Scientist: What is the target, and where does the binder sit?

Colleague: It is a DNA polymerase beta domain protein region from Bacteroidota. A 66-residue minibinder lays two helices across a site made of target helices, a strand and nearby loops. All structures and binding effects here are computed predictions, not experimental measurements.

Scientist: The target sequence is: MTRQAFIQAVKQVIQQIDPQAEVWLFGSQARGDARPDSDWDFLMLTDMPVDRRFKYAVWDRLNDLELDAERVISTRIHNKTQWHQLAVTDLYQTVQQEGKRL

The starting binder, our first running best, is: SREFYERLAAAFKALVRRFGRVRRAVRRDPGSEELRRALAELRVLIREGSRALHYSQDQFDAEALQ

Predicted starting complex, target first:
């Protein structure tokens, strides 16, 4: 599976759960300095309620894909409105500086 | 802690690699019940590991906001 096909597959899995979700790639895969065994870091921003059950459903669906692609997926999940309240965090600043909206 | 998260992440990566190896072995010997059982057991561990790893990351992030 190519890099671009994998990224589109991740986006498609997330947007099957919430078609209005924003999906961002960040971390070493976005910067271009990833090692062969580096994780793939994604951010999902959604207007759906973000509780434990919702997060497990998202993570479980992406887990199927990470096994098919033999690539480790790490997905942060936040509410769109609440996301901007996290501006003081390293995560928010990293996504703002290097993130690529898919 | 960050160290704990990194150890979990390394262990999870190893499980994913092992799953890939066992899956390829099943493809070479599709009649092996032993290999199919090993693959099914790894699948369960990987699902549980993925949830645990993400949950740990969430809790670490929440603590960093305090």

In binder helix 2, D58 forms a salt bridge with target K55 and rests against W59. Is D58F bad news for binding?

Colleague: Yes, predicted binding suffers, so D58 stays. The phenylalanine only grazes target K55, W59, I77 and H78. Despite added contacts elsewhere, the ring probably gives up a useful charge pair without finding a snug fit.

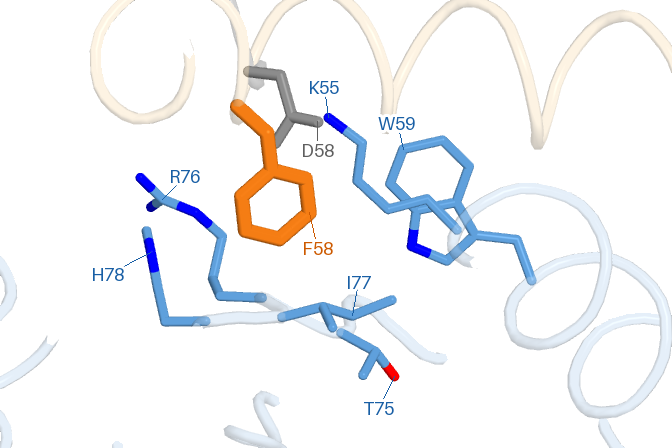
D58F is shown with the old side chain in gray, the new in orange, and target residues, including K55, W59, I77 and H78, in blue. In every panel, a dashed line is a polar contact in that particular model; the text counts only contacts that most of the models share.

Scientist: Binder H54, in helix 2, touches target W59 and T75 and hydrogen-bonds to the T75 backbone. What does H54Y do to affinity?

Colleague: It lowers predicted affinity, so we keep H54. Tyrosine still meets target W59, but trades T75 for I73 and S74, hydrogen-bonding to E66 and the I73 backbone. Binder V16 also loses target L67. The smaller histidine may simply fit this strand better.

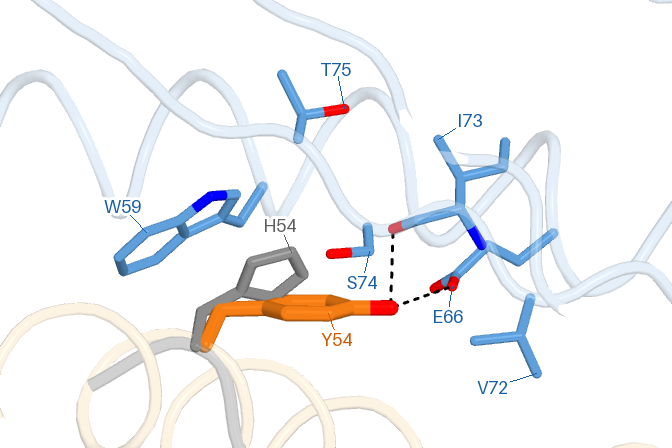
H54Y is shown with target W59, E66, I73, S74 and T75.

Scientist: Near the end of helix 2, binder L65 lies against target L86 and T89. Is L65N an improvement or a regression?

Colleague: Neither; it is predicted to perform on par, and L65 stays. Asparagine keeps target T89 but loses L86, suggesting that this hydrophobic contact contributes little.

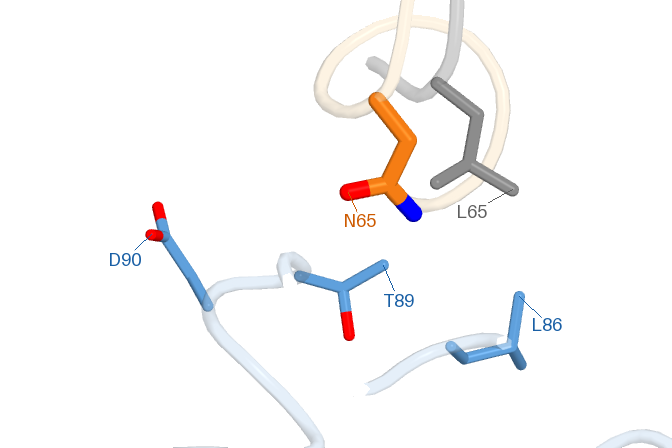
L65N is shown with target L86, T89 and D90.

Scientist: Binder Y55, in helix 2, only brushes target R52 and W59. Is the Y55E mutant worse at binding than the running best?

Colleague: No, it is predicted to be better, and becomes the running best. Glutamate forms a salt bridge with target R52, hydrogen-bonds to Y56, and nestles against Y56 and W59. Its carboxylate likely complements the arginine, while its methylene groups suit the aromatic neighbours.

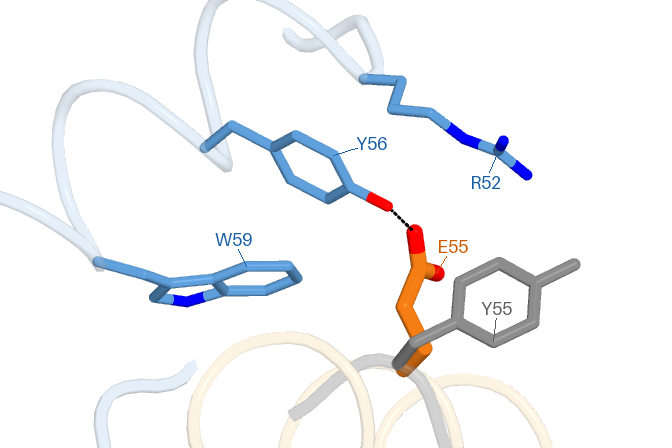
Y55E is shown with target R52, Y56 and W59.

Scientist: With E55 in place, binder L65 still contacts target L86 and T89. How would binding shift with L65A?

Colleague: It is not expected to shift, so the running best stands. Alanine loses target L86 and scarcely reaches T89, again suggesting that bulk here is dispensable.

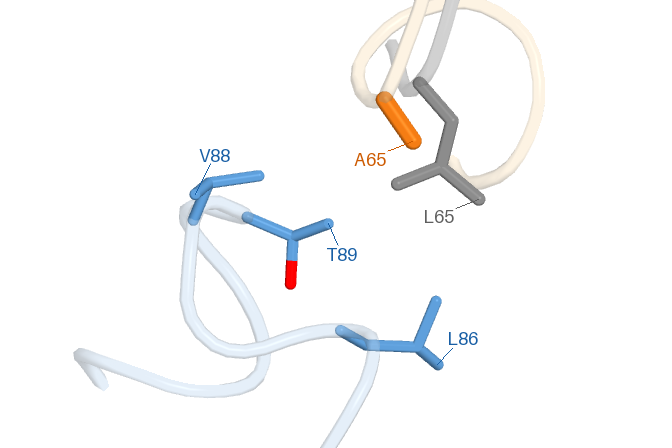
L65A is shown with target L86, V88 and T89.

Scientist: Binder R43, in helix 2, hydrogen-bonds to target N63, pairs with D64 and leans on L67. Is R43H bad news for binding?

Colleague: Yes, predicted binding suffers badly, so R43 stays. Histidine keeps target L67, but loses N63 and has only a hydrogen bond to D64. In helix 1, binder F12 loses target E66 and V72, and binder K13 loses its bond to target D37. A shorter, mostly neutral side chain probably serves this acidic patch poorly and may alter how the whole binder sits.

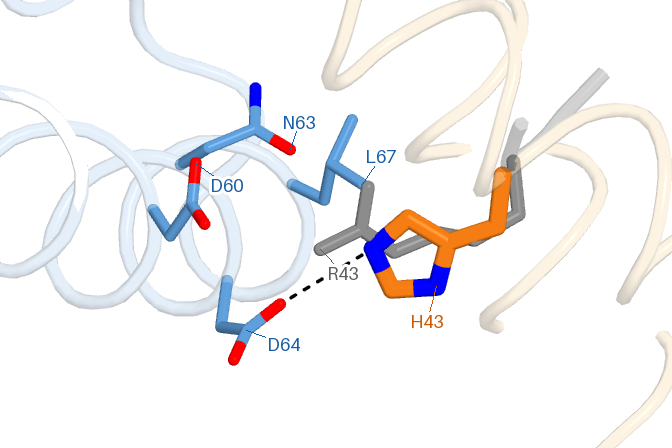
R43H is shown with target D60, N63, D64 and L67.

Scientist: A turn along helix 2, binder I46 touches target L67. What does I46S do to affinity?

Colleague: It raises predicted affinity, so S46 joins E55 in the running best. Serine retains target L67 and hydrogen-bonds to N63. Binder S50 and the R47 backbone also engage that asparagine as R43 releases it, and binder V16 moves from target L67 to E70. A smaller residue may let the helix settle closer to the target.

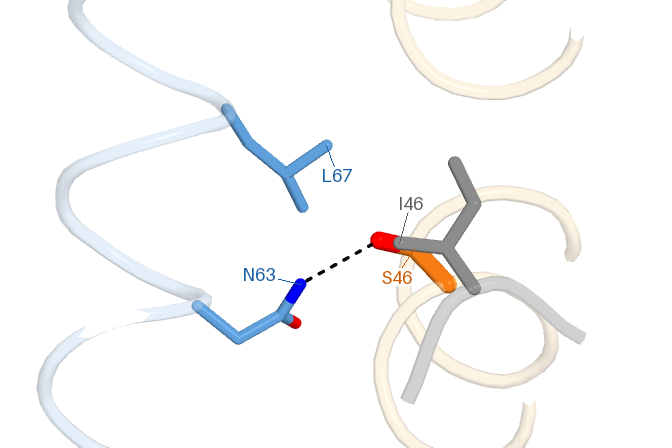
I46S is shown with target N63 and L67.

Scientist: From helix 1, binder F19 also rests on target L67. Is F19L an improvement or a regression?

Colleague: A large regression in predicted binding, so F19 stays. Leucine still touches target L67, and binder R23 now does too, but R23 loses its salt bridge with target E70. The aromatic ring may set a spacing that leucine cannot, though the contacts don't fully explain so large a drop.

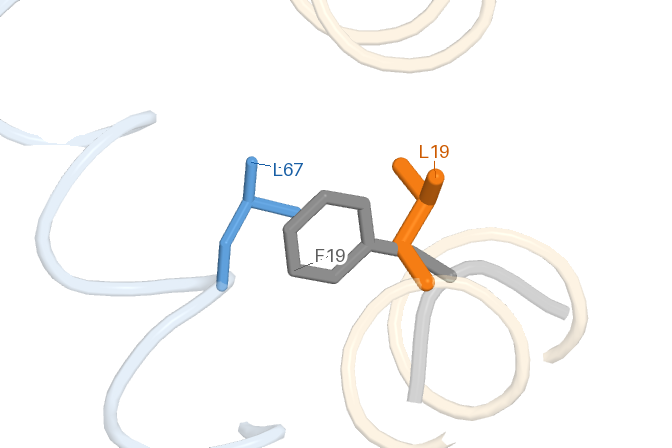
F19L is shown with target L67.

Scientist: Back to binder L65, against target L86 and T89. Now that the binder carries S46, is the L65A mutant worse than the running best?

Colleague: No, its computed binding is equivalent, and the edit is not carried forward. Alanine again just skims target T89, so this helix end seems tolerant in either background.

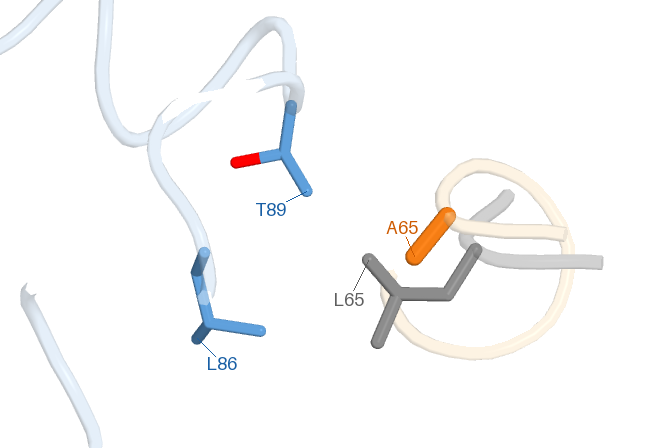
L65A is shown with target L86 and T89.

Scientist: Binder R27, in helix 1, has no lasting contact with the target. How would binding shift with R27E?

Colleague: The prediction is that it would probably not shift, and R27 remains. Glutamate doesn't engage the target either, so the charge reversal is likely too far away to matter.

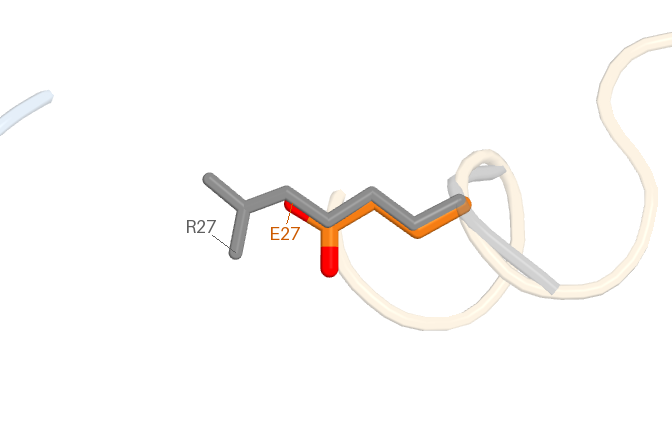
R27E is shown with no target residue near enough to draw.

Scientist: Binder D61, in helix 2, forms a salt bridge with target R76. Is D61E bad news for binding?

Colleague: No, the prediction is neutral news, and we keep D61. Glutamate makes the same bridge, so the pairing apparently accommodates either length of acid.

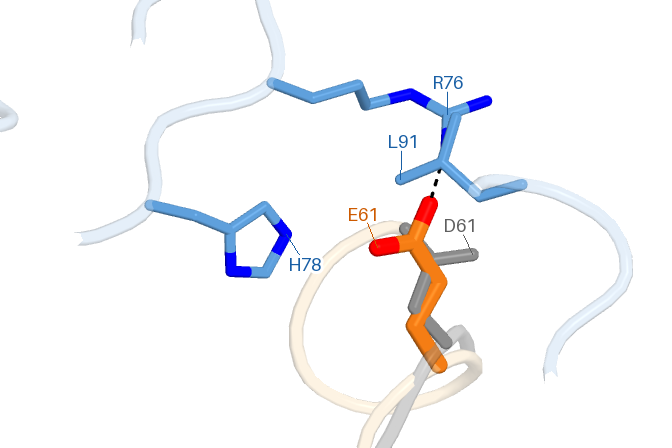
D61E is shown with target R76, H78 and L91.

Scientist: Binder R24, in helix 1, pairs with the charge of target E70. What does R24A do to affinity?

Colleague: Nothing meaningful; modelled affinity holds steady, and R24 stays. Alanine has no persistent target contact. The lost bridge may be redundant because binder R23 also pairs with target E70.

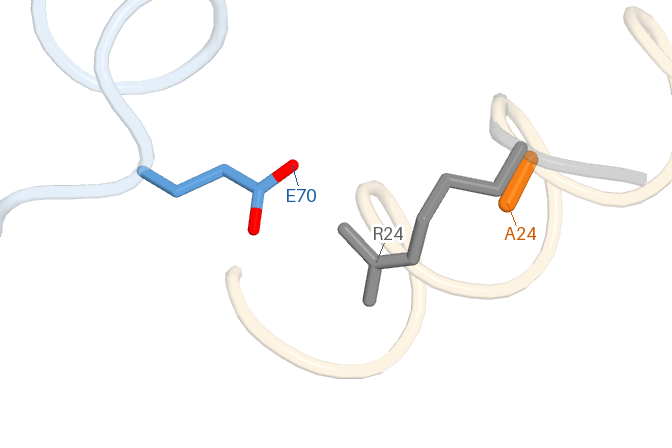
R24A is shown with target E70.

Scientist: Binder S46 hydrogen-bonds to target N63 and touches L67. Is S46A an improvement or a regression?

Colleague: Neither; predicted binding is on par, and S46 is retained. Alanine touches target L67 and bonds to N63 through its own backbone, although binder R43 loses target L67 and binder R47 loses target N63. This suggests serine's advantage over isoleucine comes from its small size more than its hydroxyl.

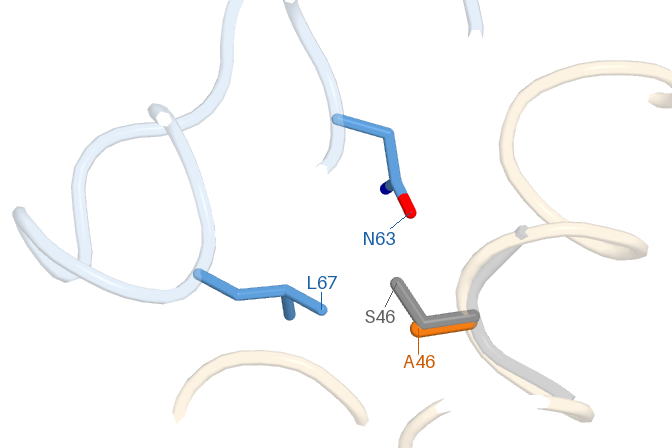
S46A is shown with target N63 and L67.

Scientist: Returning to binder F19, which lies on target L67, is the F19P mutant worse than the running best?

Colleague: Yes, it is predicted to bind far worse, so we keep F19. Proline still contacts target L67, but despite new contacts elsewhere, the bridge from binder R23 to target E70 disappears, as it does with leucine. Both mutants point to the ring helping to position helix 1, and proline may also distort that helix.

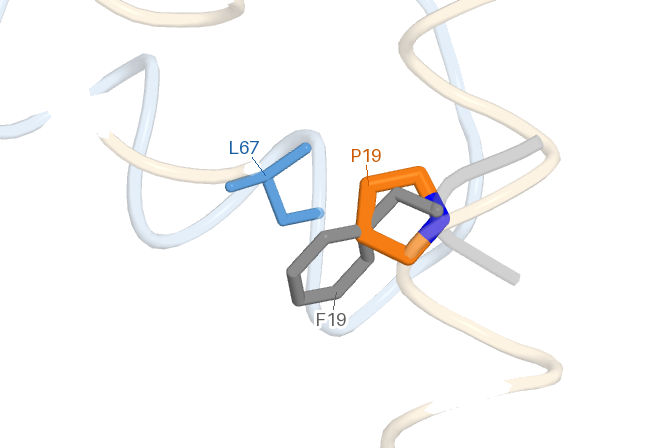
F19P is shown with target L67.

Scientist: Binder K13, in helix 1, reaches a target loop, hydrogen-bonding to the D37 backbone and pairing with D39. How would binding shift with K13L?

Colleague: No real shift is expected, and K13 stays. Leucine instead sits against target D37 and V72, while binder V16 regains target L67. The new packing may offset the lost polar interactions.

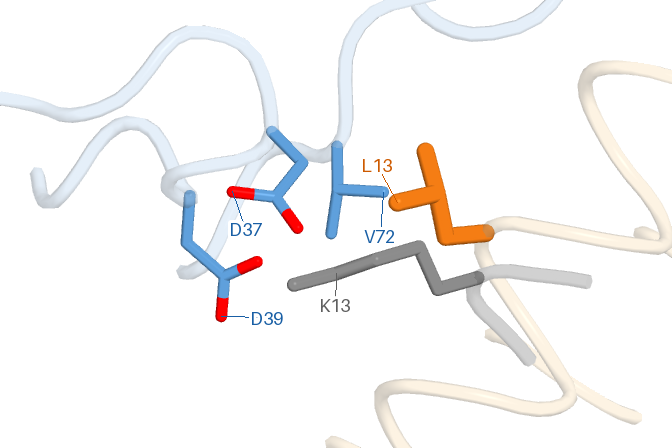
K13L is shown with target D37, D39 and V72.

Scientist: Binder Q57, in helix 2, hydrogen-bonds to target S74 and R76 and lies along that arginine. Is Q57R bad news for binding?

Colleague: No, it's neutral news for predicted binding, and Q57 remains. The new arginine keeps the bond to target S74 and the packing against R76, but loses the R76 hydrogen bond and brings like charges together. The contacts don't explain why that is tolerated.

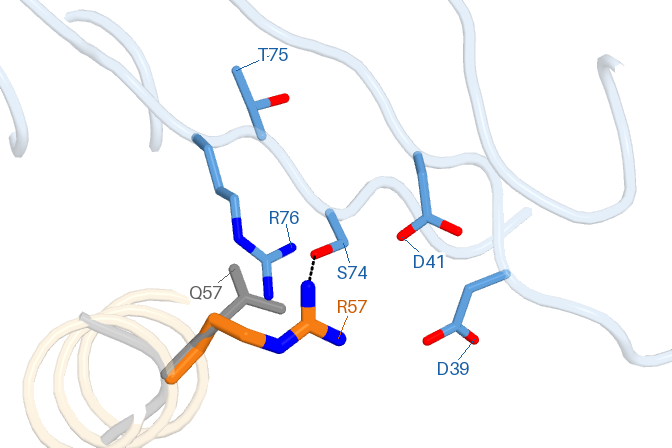
Q57R is shown with target D39, D41, S74, T75 and R76.

Scientist: Which design comes out best overall?

Colleague: The Y55E/I46S mutant. It is predicted to bind far better than the start, and its interface is modelled with confidence.

Its sequence is: SREFYERLAAAFKALVRRFGRVRRAVRRDPGSEELRRALAELRVLSREGSRALHESQDQFDAEALQ

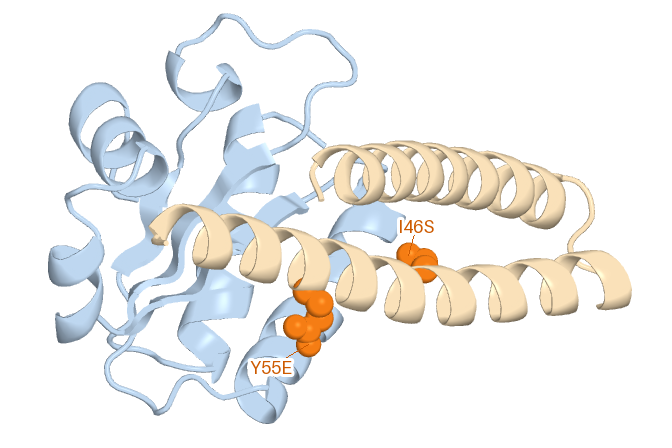
The whole complex is shown with the target in pale blue, the binder in pale orange, and the Y55E/I46S side chains as orange spheres.

Scientist: So what does this target want from a binder?

Colleague: The predictions favor matched charges and a close fit along the target helix bearing W59, N63 and L67. On its acidic stretch, they favor binder R43 against target D64 and D68, and the aromatic binder F19 on target L67, which may help binder R23 reach target E70. Binder position 46 is best kept small, as serine or alanine, beside target N63.

At the basic end, they favor acids: binder E55 for target R52, and binder D58 for target K55. Binder H54 suits the space between target W59 and the T75 backbone. Binder positions 13, 24, 27, 57, 61 and 65 tolerate the individual edits tried, though only acids are compared at 61.

The binder residues to avoid, by these predictions, are phenylalanine at 58, tyrosine at 54 or 55, isoleucine at 46 and, above all, histidine at 43 and leucine or proline at 19.